# Designing an antibody Fv against a Pseudomonas DUF3077 protein

Our target is a DUF3077 domain-containing protein from Pseudomonas.

Target sequence: MKLKTTGVATFACDTPKGKVELLRVMPGLAAEEVLQDVVKMLSCMTELTRRAMARPDDVEVLMRSGYYLNGMAKALVEDLLLGLHGESGATAH

Starting Fv, numbered sequentially along each chain: VH: EVQLVQSGAEVKKPGESLRISCKGSGYLGIAVKIEWVRQMPGKGLEWMGDIRLYDSAFNYSPSFQGHVTISADKSISTAYLQWSSLKASDTAMYYCARTRQRLGPGFAYWGQGTLVTVSS VL: DIVMTQTPLSLPVTPGEPASISCKSSQSLTFEDPDLQGLTWYLQKPGQSPQLLIYWGSNRFSGVPDRFSGSGSGTDFTLKISRVEAEDVGVYYCQNIYTMRYTFGQGTKLEIK

Co-folded model of the target and the binder:
Amino acid sequence: MKLKTTGVATFACDTPKGKVELLRVMPGLAAEEVLQDVVKMLSCMTELTRRAMARPDDVEVLMRSGYYLNGMAKALVEDLLLGLHGESGATAH
Amino acid sequence: EVQLVQSGAEVKKPGESLRISCKGSGYLGIAVKIEWVRQMPGKGLEWMGDIRLYDSAFNYSPSFQGHVTISADKSISTAYLQWSSLKASDTAMYYCARTRQRLGPGFAYWGQGTLVTVSS
Amino acid sequence: DIVMTQTPLSLPVTPGEPASISCKSSQSLTFEDPDLQGLTWYLQKPGQSPQLLIYWGSNRFSGVPDRFSGSGSGTDFTLKISRVEAEDVGVYYCQNIYTMRYTFGQGTKLEIK
């Protein structure tokens, strides 16, 4: 059985007026490929954090980049979880 | 299954404030949004905006941004639509709606509607 | 915003006959998977809330009779009713779900003549 993204989950960004939805997960993406990309995003966030600890002058830009990568990775995982909630019905075919 | 129950009909005068509600029951999920849709008398459906109950992330139609406020109280699974100063042109039926998990963004569940009448 | 244009706006039908409603979008609604079209169909029966009929352009929602079918791709979509019944009266709407600004068509009122 092939789990795919649903297209429902979004990345929301903090603004002075509250959280604003900026990006949506595209529907129909294969879960394995998406999870591979999430692993890469997590690896990038680990490296950004390490460099931020070592480079005080760059801390804001490095942490900001990690914030966006984290938001995107979270949205991808959330979207796949939405697909799994209905998976019991799909396995019945 | 999922139900969306909206607050009762309202009769108001221009200039008054109003908040109407949409309460969800059943499992709502972590990424599920409540959508608001306006239907003016004798007219079609207009998407107004939405809110994700989990963290109150919102998205407005440009036509409605600045004219209404969408908010949520996740502890009681409720979304709100609010006007600070009603106009006669706000007279309409207001629906809330949401998706069913694997069907994508289509609005599978609808509330019963809240009729708001603003008479001048 | 994506503009959704329905034709006809009014559709009188004799019971038992087929009906066809067109919905055209101002831009393509096709995702990377061509089986996923970002278009949804609803029916609003008189005095009722809208109800979902078709999602992803062609998938029938649970409980919808098989006389309803959706087809089309890109910018050109059709909802067909193979044999109209009295309970099918109401206003049919298409909706863009390709973007996060979920614009509706104007509606097509189906009525028995």

Every structure and every change in binding we discuss is a computed prediction, with no measurement behind it.

## 1. VH D55E, R100N, R102S and VL P34N

We begin with VH D55E, R100N and R102S, plus VL P34N, and predicted binding is improved. In CDR-H2, VH D55 only rested against target K19. The longer glutamate forms salt bridges with target K19 and K74, while neighbouring VH R52 gains one with target E78.

In CDR-H3, VH N100 meets target E87, and VH S102 gives up the arginine's contact with target G83. In CDR-L1, VL N34 hydrogen-bonds to the backbone of target P27, which a proline side chain cannot do. We cannot divide the credit, and all four substitutions go forward.

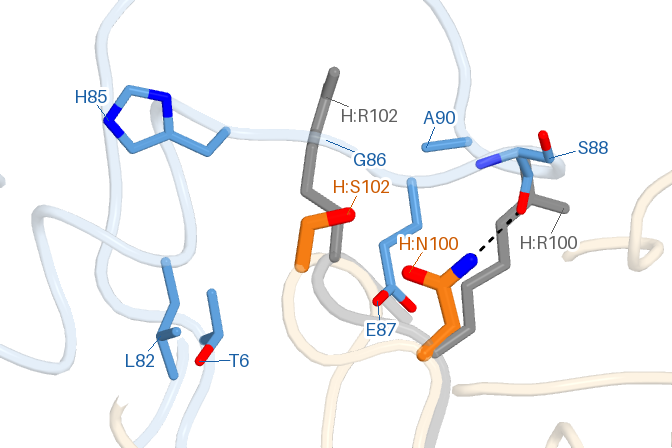
VH R102S and R100N near target L82, G86 and E87, with old side chains gray, new ones orange and target residues blue. Each close-up shows one of several predicted models, with close polar atoms joined by dashes; some don't hold up in repeat predictions, and the text doesn't count them.

## 2. VH R52S and VL Y55T, Y98G

With VH R52S, VL Y55T and VL Y98G, the design ranks far lower. No reliable complex emerges, so we have only the old contacts to reason from. VH R52 hydrogen-bonds to the target T10 backbone and pairs with target E78, and serine lacks its reach and charge. VL Y98 bonds to target R24 through backbone, which glycine might loosen; framework VL Y55 has no lasting contact. We keep design 1.

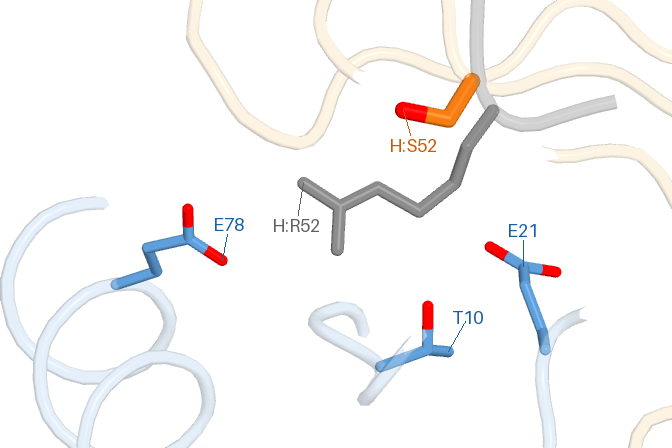
VH R52S with target T10, E21 and E78.

## 3. VH A31V and VL E32P

Next come VH A31V and VL E32P, giving a better predicted binder. In CDR-H1, valine keeps alanine's contacts with target A9 and L82 and adds E78, while VH I30 reaches target L81. A slightly larger hydrophobic group plausibly fits this helix face more snugly, although VH E55 loses its salt bridges. VL 32 makes no stable contact in either form. Both substitutions stay.

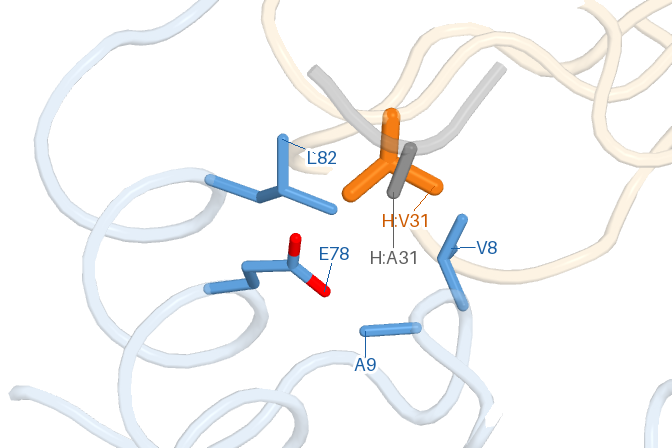
VH A31V among target V8, A9, E78 and L82.

## 4. VH V31A, R52N, T99S, G104P

Combining VH V31A, R52N, T99S and G104P greatly reduces predicted binding, and the complex becomes uncertain. Alanine takes away bulk beside the target helix, and asparagine cannot form a salt bridge with target E78. VH T99 and G104 only graze the target, though proline could reshape CDR-H3. Design 3 remains the best design so far.

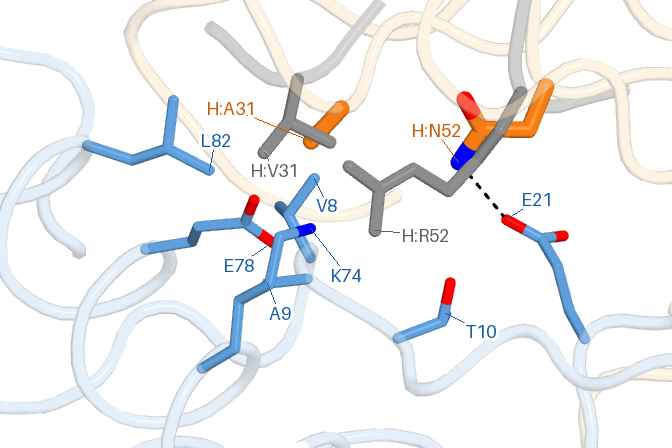
VH R52N and V31A with target A9, T10, E78 and L82.

## 5. VH R52K, N100D and VL F31V

Now take VH R52K, VH N100D and VL F31V: a much poorer predicted binder, without a trustworthy placement. Lysine keeps the charge but lacks arginine's broad hydrogen-bonding group. Aspartate puts a negative charge at a site near target E87, and valine shrinks the side chain that covers target M26 and P27. Any of these could matter, and none is kept.

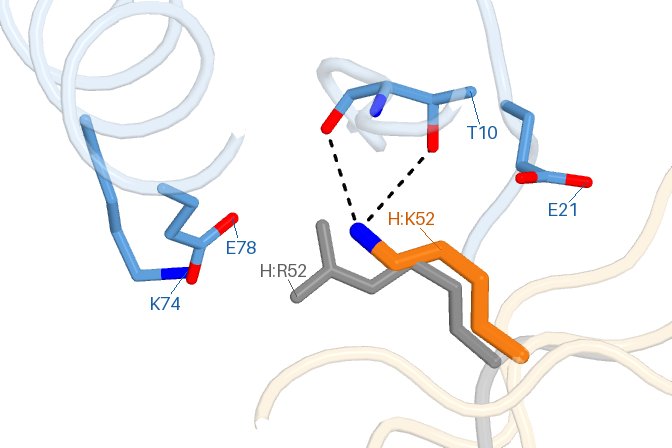
VH R52K with target T10, E21, K74 and E78.

## 6. VH R52Y and VL N34S

VH R52Y together with VL N34S ranks lower. Tyrosine lies against target A9 and E21, but replaces the E78 salt bridge with a hydrogen bond and loses the bond to target T10. The shorter VL S34 no longer bonds to the backbone of target P27 and G28. VH E55 regains its salt bridges, apparently without making up the difference. We stay with design 3.

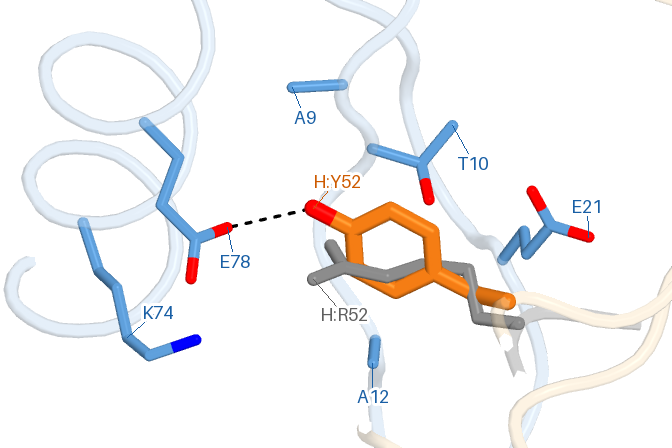
VH R52Y with target A9, T10, E21 and E78.

## 7. VH E55D, S102W, Y109H and VL Y102R

For VH E55D, S102W and Y109H with VL Y102R, predicted binding is sharply reduced, and no dependable complex results. Aspartate shortens the reach toward target A12, tryptophan adds bulk by target G86, and histidine may lose VH Y109's bond to the target S88 backbone. VL R102 also brings positive charge near target R24. The cause is unresolved, and we drop all four.

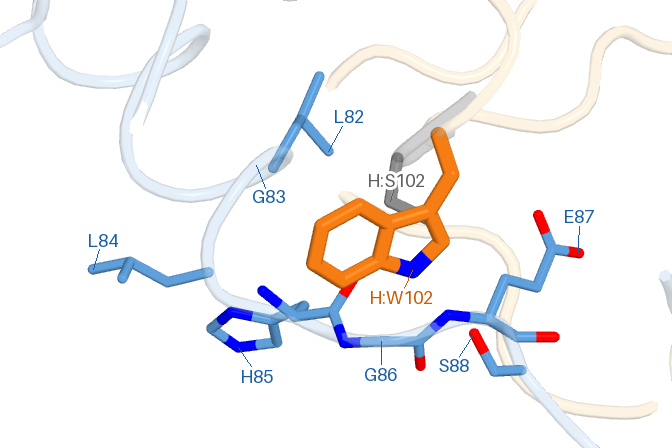
VH S102W beside target L82 through S88.

## 8. VH L28Y, Y54D, T99P

The design carrying VH L28Y, Y54D and T99P ranks higher. Their own contacts hardly explain it: VH Y28 has no lasting partner, VH P99 only brushes target V8, and VH D54 sits near the like-charged target E78. Elsewhere, VH V31 gains target V8, and VH E55 again pairs with target K19 and K74, so the benefit may come through loop positioning. This becomes the best design so far.

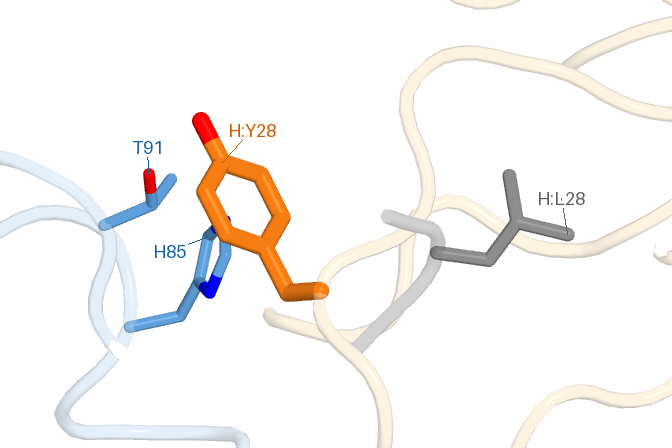
VH L28Y with target H85 and T91.

## 9. VH Y28L and VL N34P

Two reversions, VH Y28L and VL N34P, leave predicted binding essentially unchanged. VH 28 still has no stable contact. Proline loses the hydrogen bonds to target P27 and G28, but VL F31 and P32 pick up target M26, and VL D33 pairs with target K4. CDR-L1 seems to have another workable arrangement. We continue from design 8.

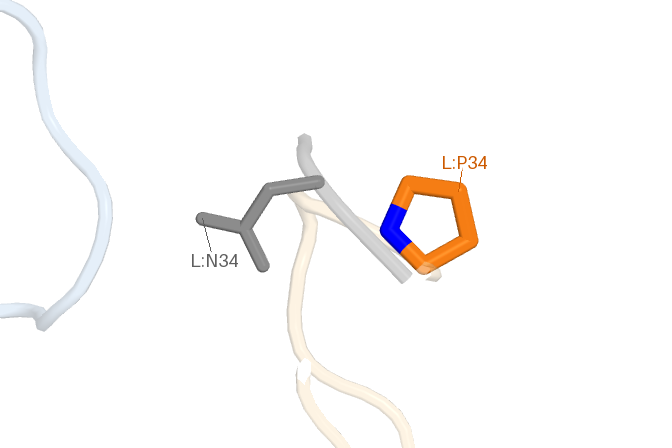
VL N34P, with the old binder overlaid on the new pose and no target residue close enough to draw.

## 10. VH V31R, D54N, F58S

VH V31R, D54N and F58S make a far poorer predicted binder. Arginine gives up valine's fit against target V8, A9 and E78, and only skims L82. Serine loses the phenylalanine's contacts along target G18, K19 and V20, as well as its backbone bond to E21. The salt bridge from VH K33 to target E21 also goes. Removing the VH D54 charge near target E78 does not rescue the design, and we set it aside.

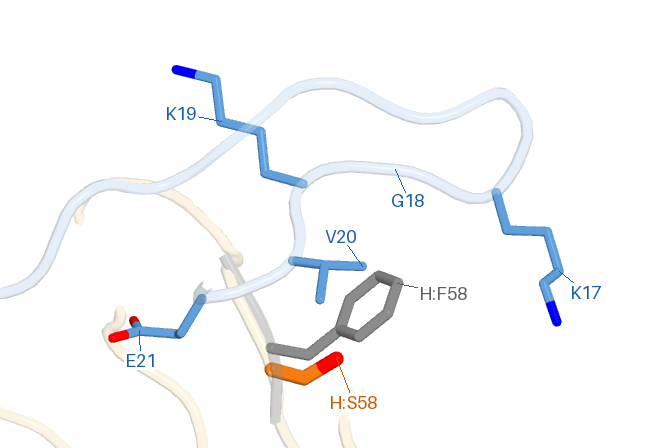
VH F58S along target K17 through E21.

## 11. VH I51K and F58N

With VH I51K and F58N, predicted binding is reduced. VH N58 keeps the backbone hydrogen bonds to target K19 and E21 but loses the side-chain packing, which suggests that the ring matters beyond the backbone pairing. However, VH 51 also loses its faint contact with target E21, and lysine could disturb the Fv itself. Neither substitution goes forward.

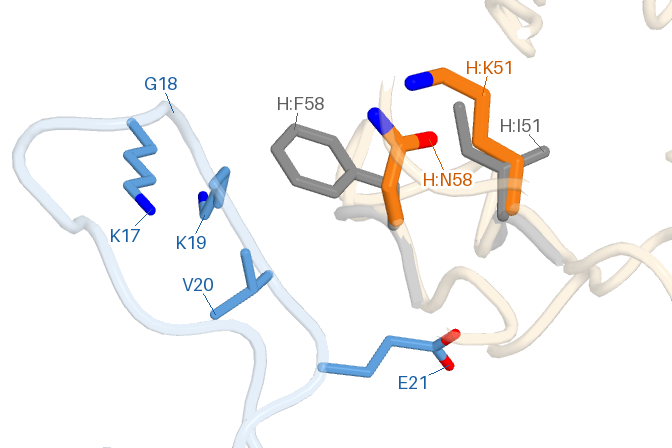
VH F58N and I51K beside target K17 through E21.

## 12. VH S56G and A57M

The pair VH S56G and A57M ranks much lower. Alanine sits against target A12, K19 and V20; methionine loses V20 and spreads onto T10, F11 and E21. Meanwhile, VH R52 stops resting on target E21, and VH E55 leaves target A12. The larger side chain may displace its neighbours, or glycine, still only grazing target K19, may loosen the loop. Design 8 stands.

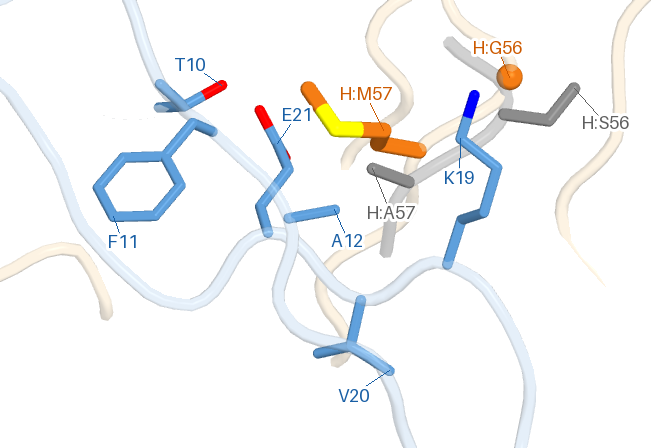
VH A57M and S56G with target T10, A12, K19 and E21.

## 13. VH D50Y, S102I and VL N34Y, L36Q

Here we have VH D50Y and S102I with VL N34Y and L36Q, and predicted binding is greatly reduced. VH Y50 replaces a like-charge encounter with a hydrogen bond to target E21, and VH I102 contacts target G86 and A90. Yet VH K33 loses its salt bridge to target E21, perhaps crowded out by the ring. VL Y34 loses the backbone bonds to target P27 and G28, and polar VL Q36 scarcely meets P27, where leucine packed. We discard these substitutions.

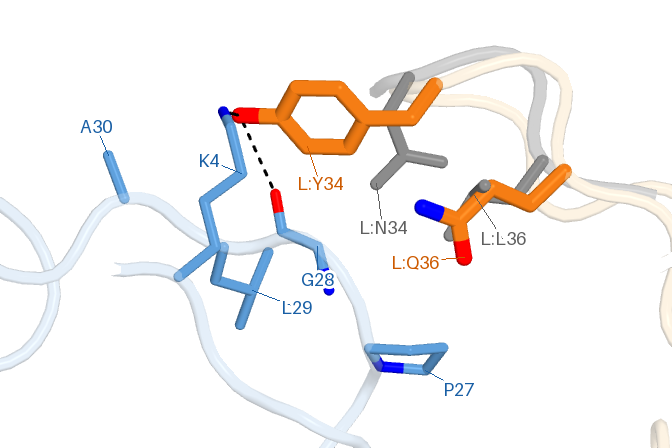
VL N34Y and L36Q near target P27, G28 and L29.

## 14. VH E55F, S102T, G104Y

VH E55F, S102T and G104Y yield a much poorer predicted binder, with no credible complex. Phenylalanine cannot make glutamate's salt bridges to target K19 and K74. Threonine is a modest change at a lightly contacting site, whereas tyrosine may not fit where VH G104 skirts target T6 and V8. We retain design 8.

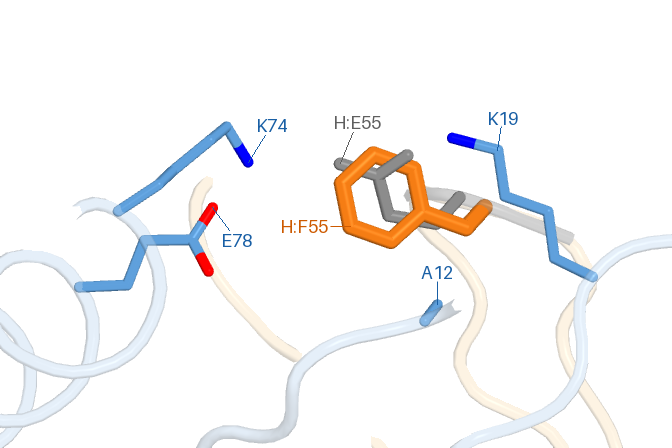
VH E55F with target A12, K19, K74 and E78.

## 15. VH Y28M, K33H and VL F31I, L36V

With VH Y28M and K33H plus VL F31I and L36V, the design ranks lower. VH H33 touches target V8 and hydrogen-bonds to target E21, but the salt bridge is gone. VL I31 keeps target P27 and adds M26, while the shorter VL V36 loses P27, as does the hydrogen bond from VL N34. VH M28 stays clear of the target. These substitutions are left behind.

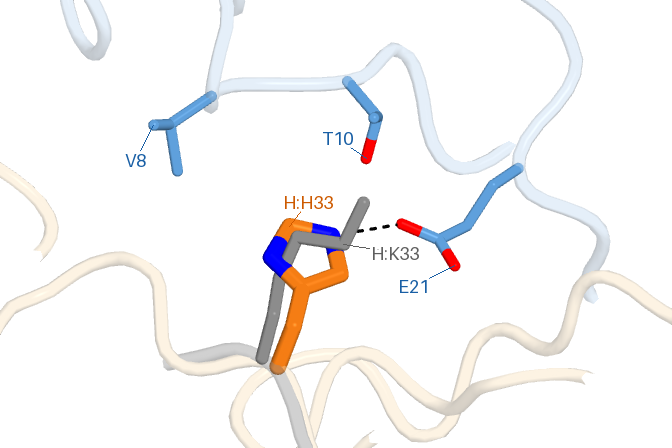
VH K33H with target V8, T10 and E21.

## What this target asks of a binder

The best overall is design 8, which ranks far higher than the start and has a confidently predicted interface. It carries VH L28Y, A31V, Y54D, D55E, T99P, R100N and R102S, with VL E32P and P34N.

Final sequence: VH: EVQLVQSGAEVKKPGESLRISCKGSGYYGIVVKIEWVRQMPGKGLEWMGDIRLDESAFNYSPSFQGHVTISADKSISTAYLQWSSLKASDTAMYYCARPNQSLGPGFAYWGQGTLVTVSS VL: DIVMTQTPLSLPVTPGEPASISCKSSQSLTFPDNDLQGLTWYLQKPGQSPQLLIYWGSNRFSGVPDRFSGSGSGTDFTLKISRVEAEDVGVYYCQNIYTMRYTFGQGTKLEIK

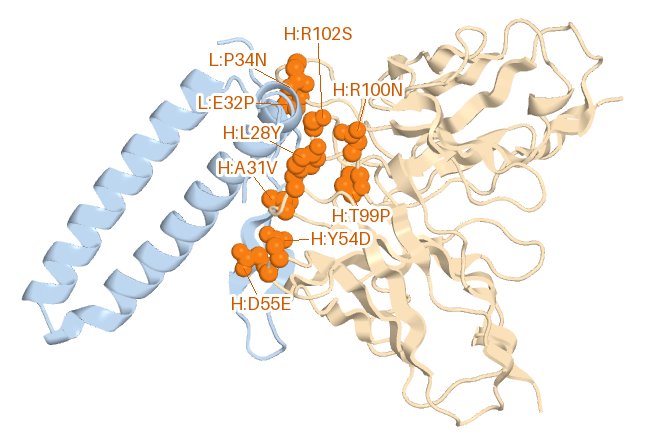
The final complex, with the target pale blue, the binder pale orange and side chains that differ from the start as orange spheres.

Because substitutions always came in groups, our preferences for single positions are inferences. The predictions favor matched charges: VH K33 for target E21, VH R52 for target E78, and VH E55 for target K19 and K74. They favor aliphatic VH I30 and V31 against the helix bearing target L81 and L82, and a small VH A57 beside an aromatic VH F58 along the K19 strand.

On the light chain, they favor hydrophobic VL F31, L36 and W56 around target P27, with the VL I97 and Y98 backbone bonded to target R24. VH 28 and VL 34 appear to allow alternatives.

The predictions argue against replacing VH R52, even with lysine, breaking the VH K33 salt bridge, or putting a small polar residue at VH 58. They also counsel caution with bulky side chains at VH 50, 57, 102 and 104, even where these add contacts.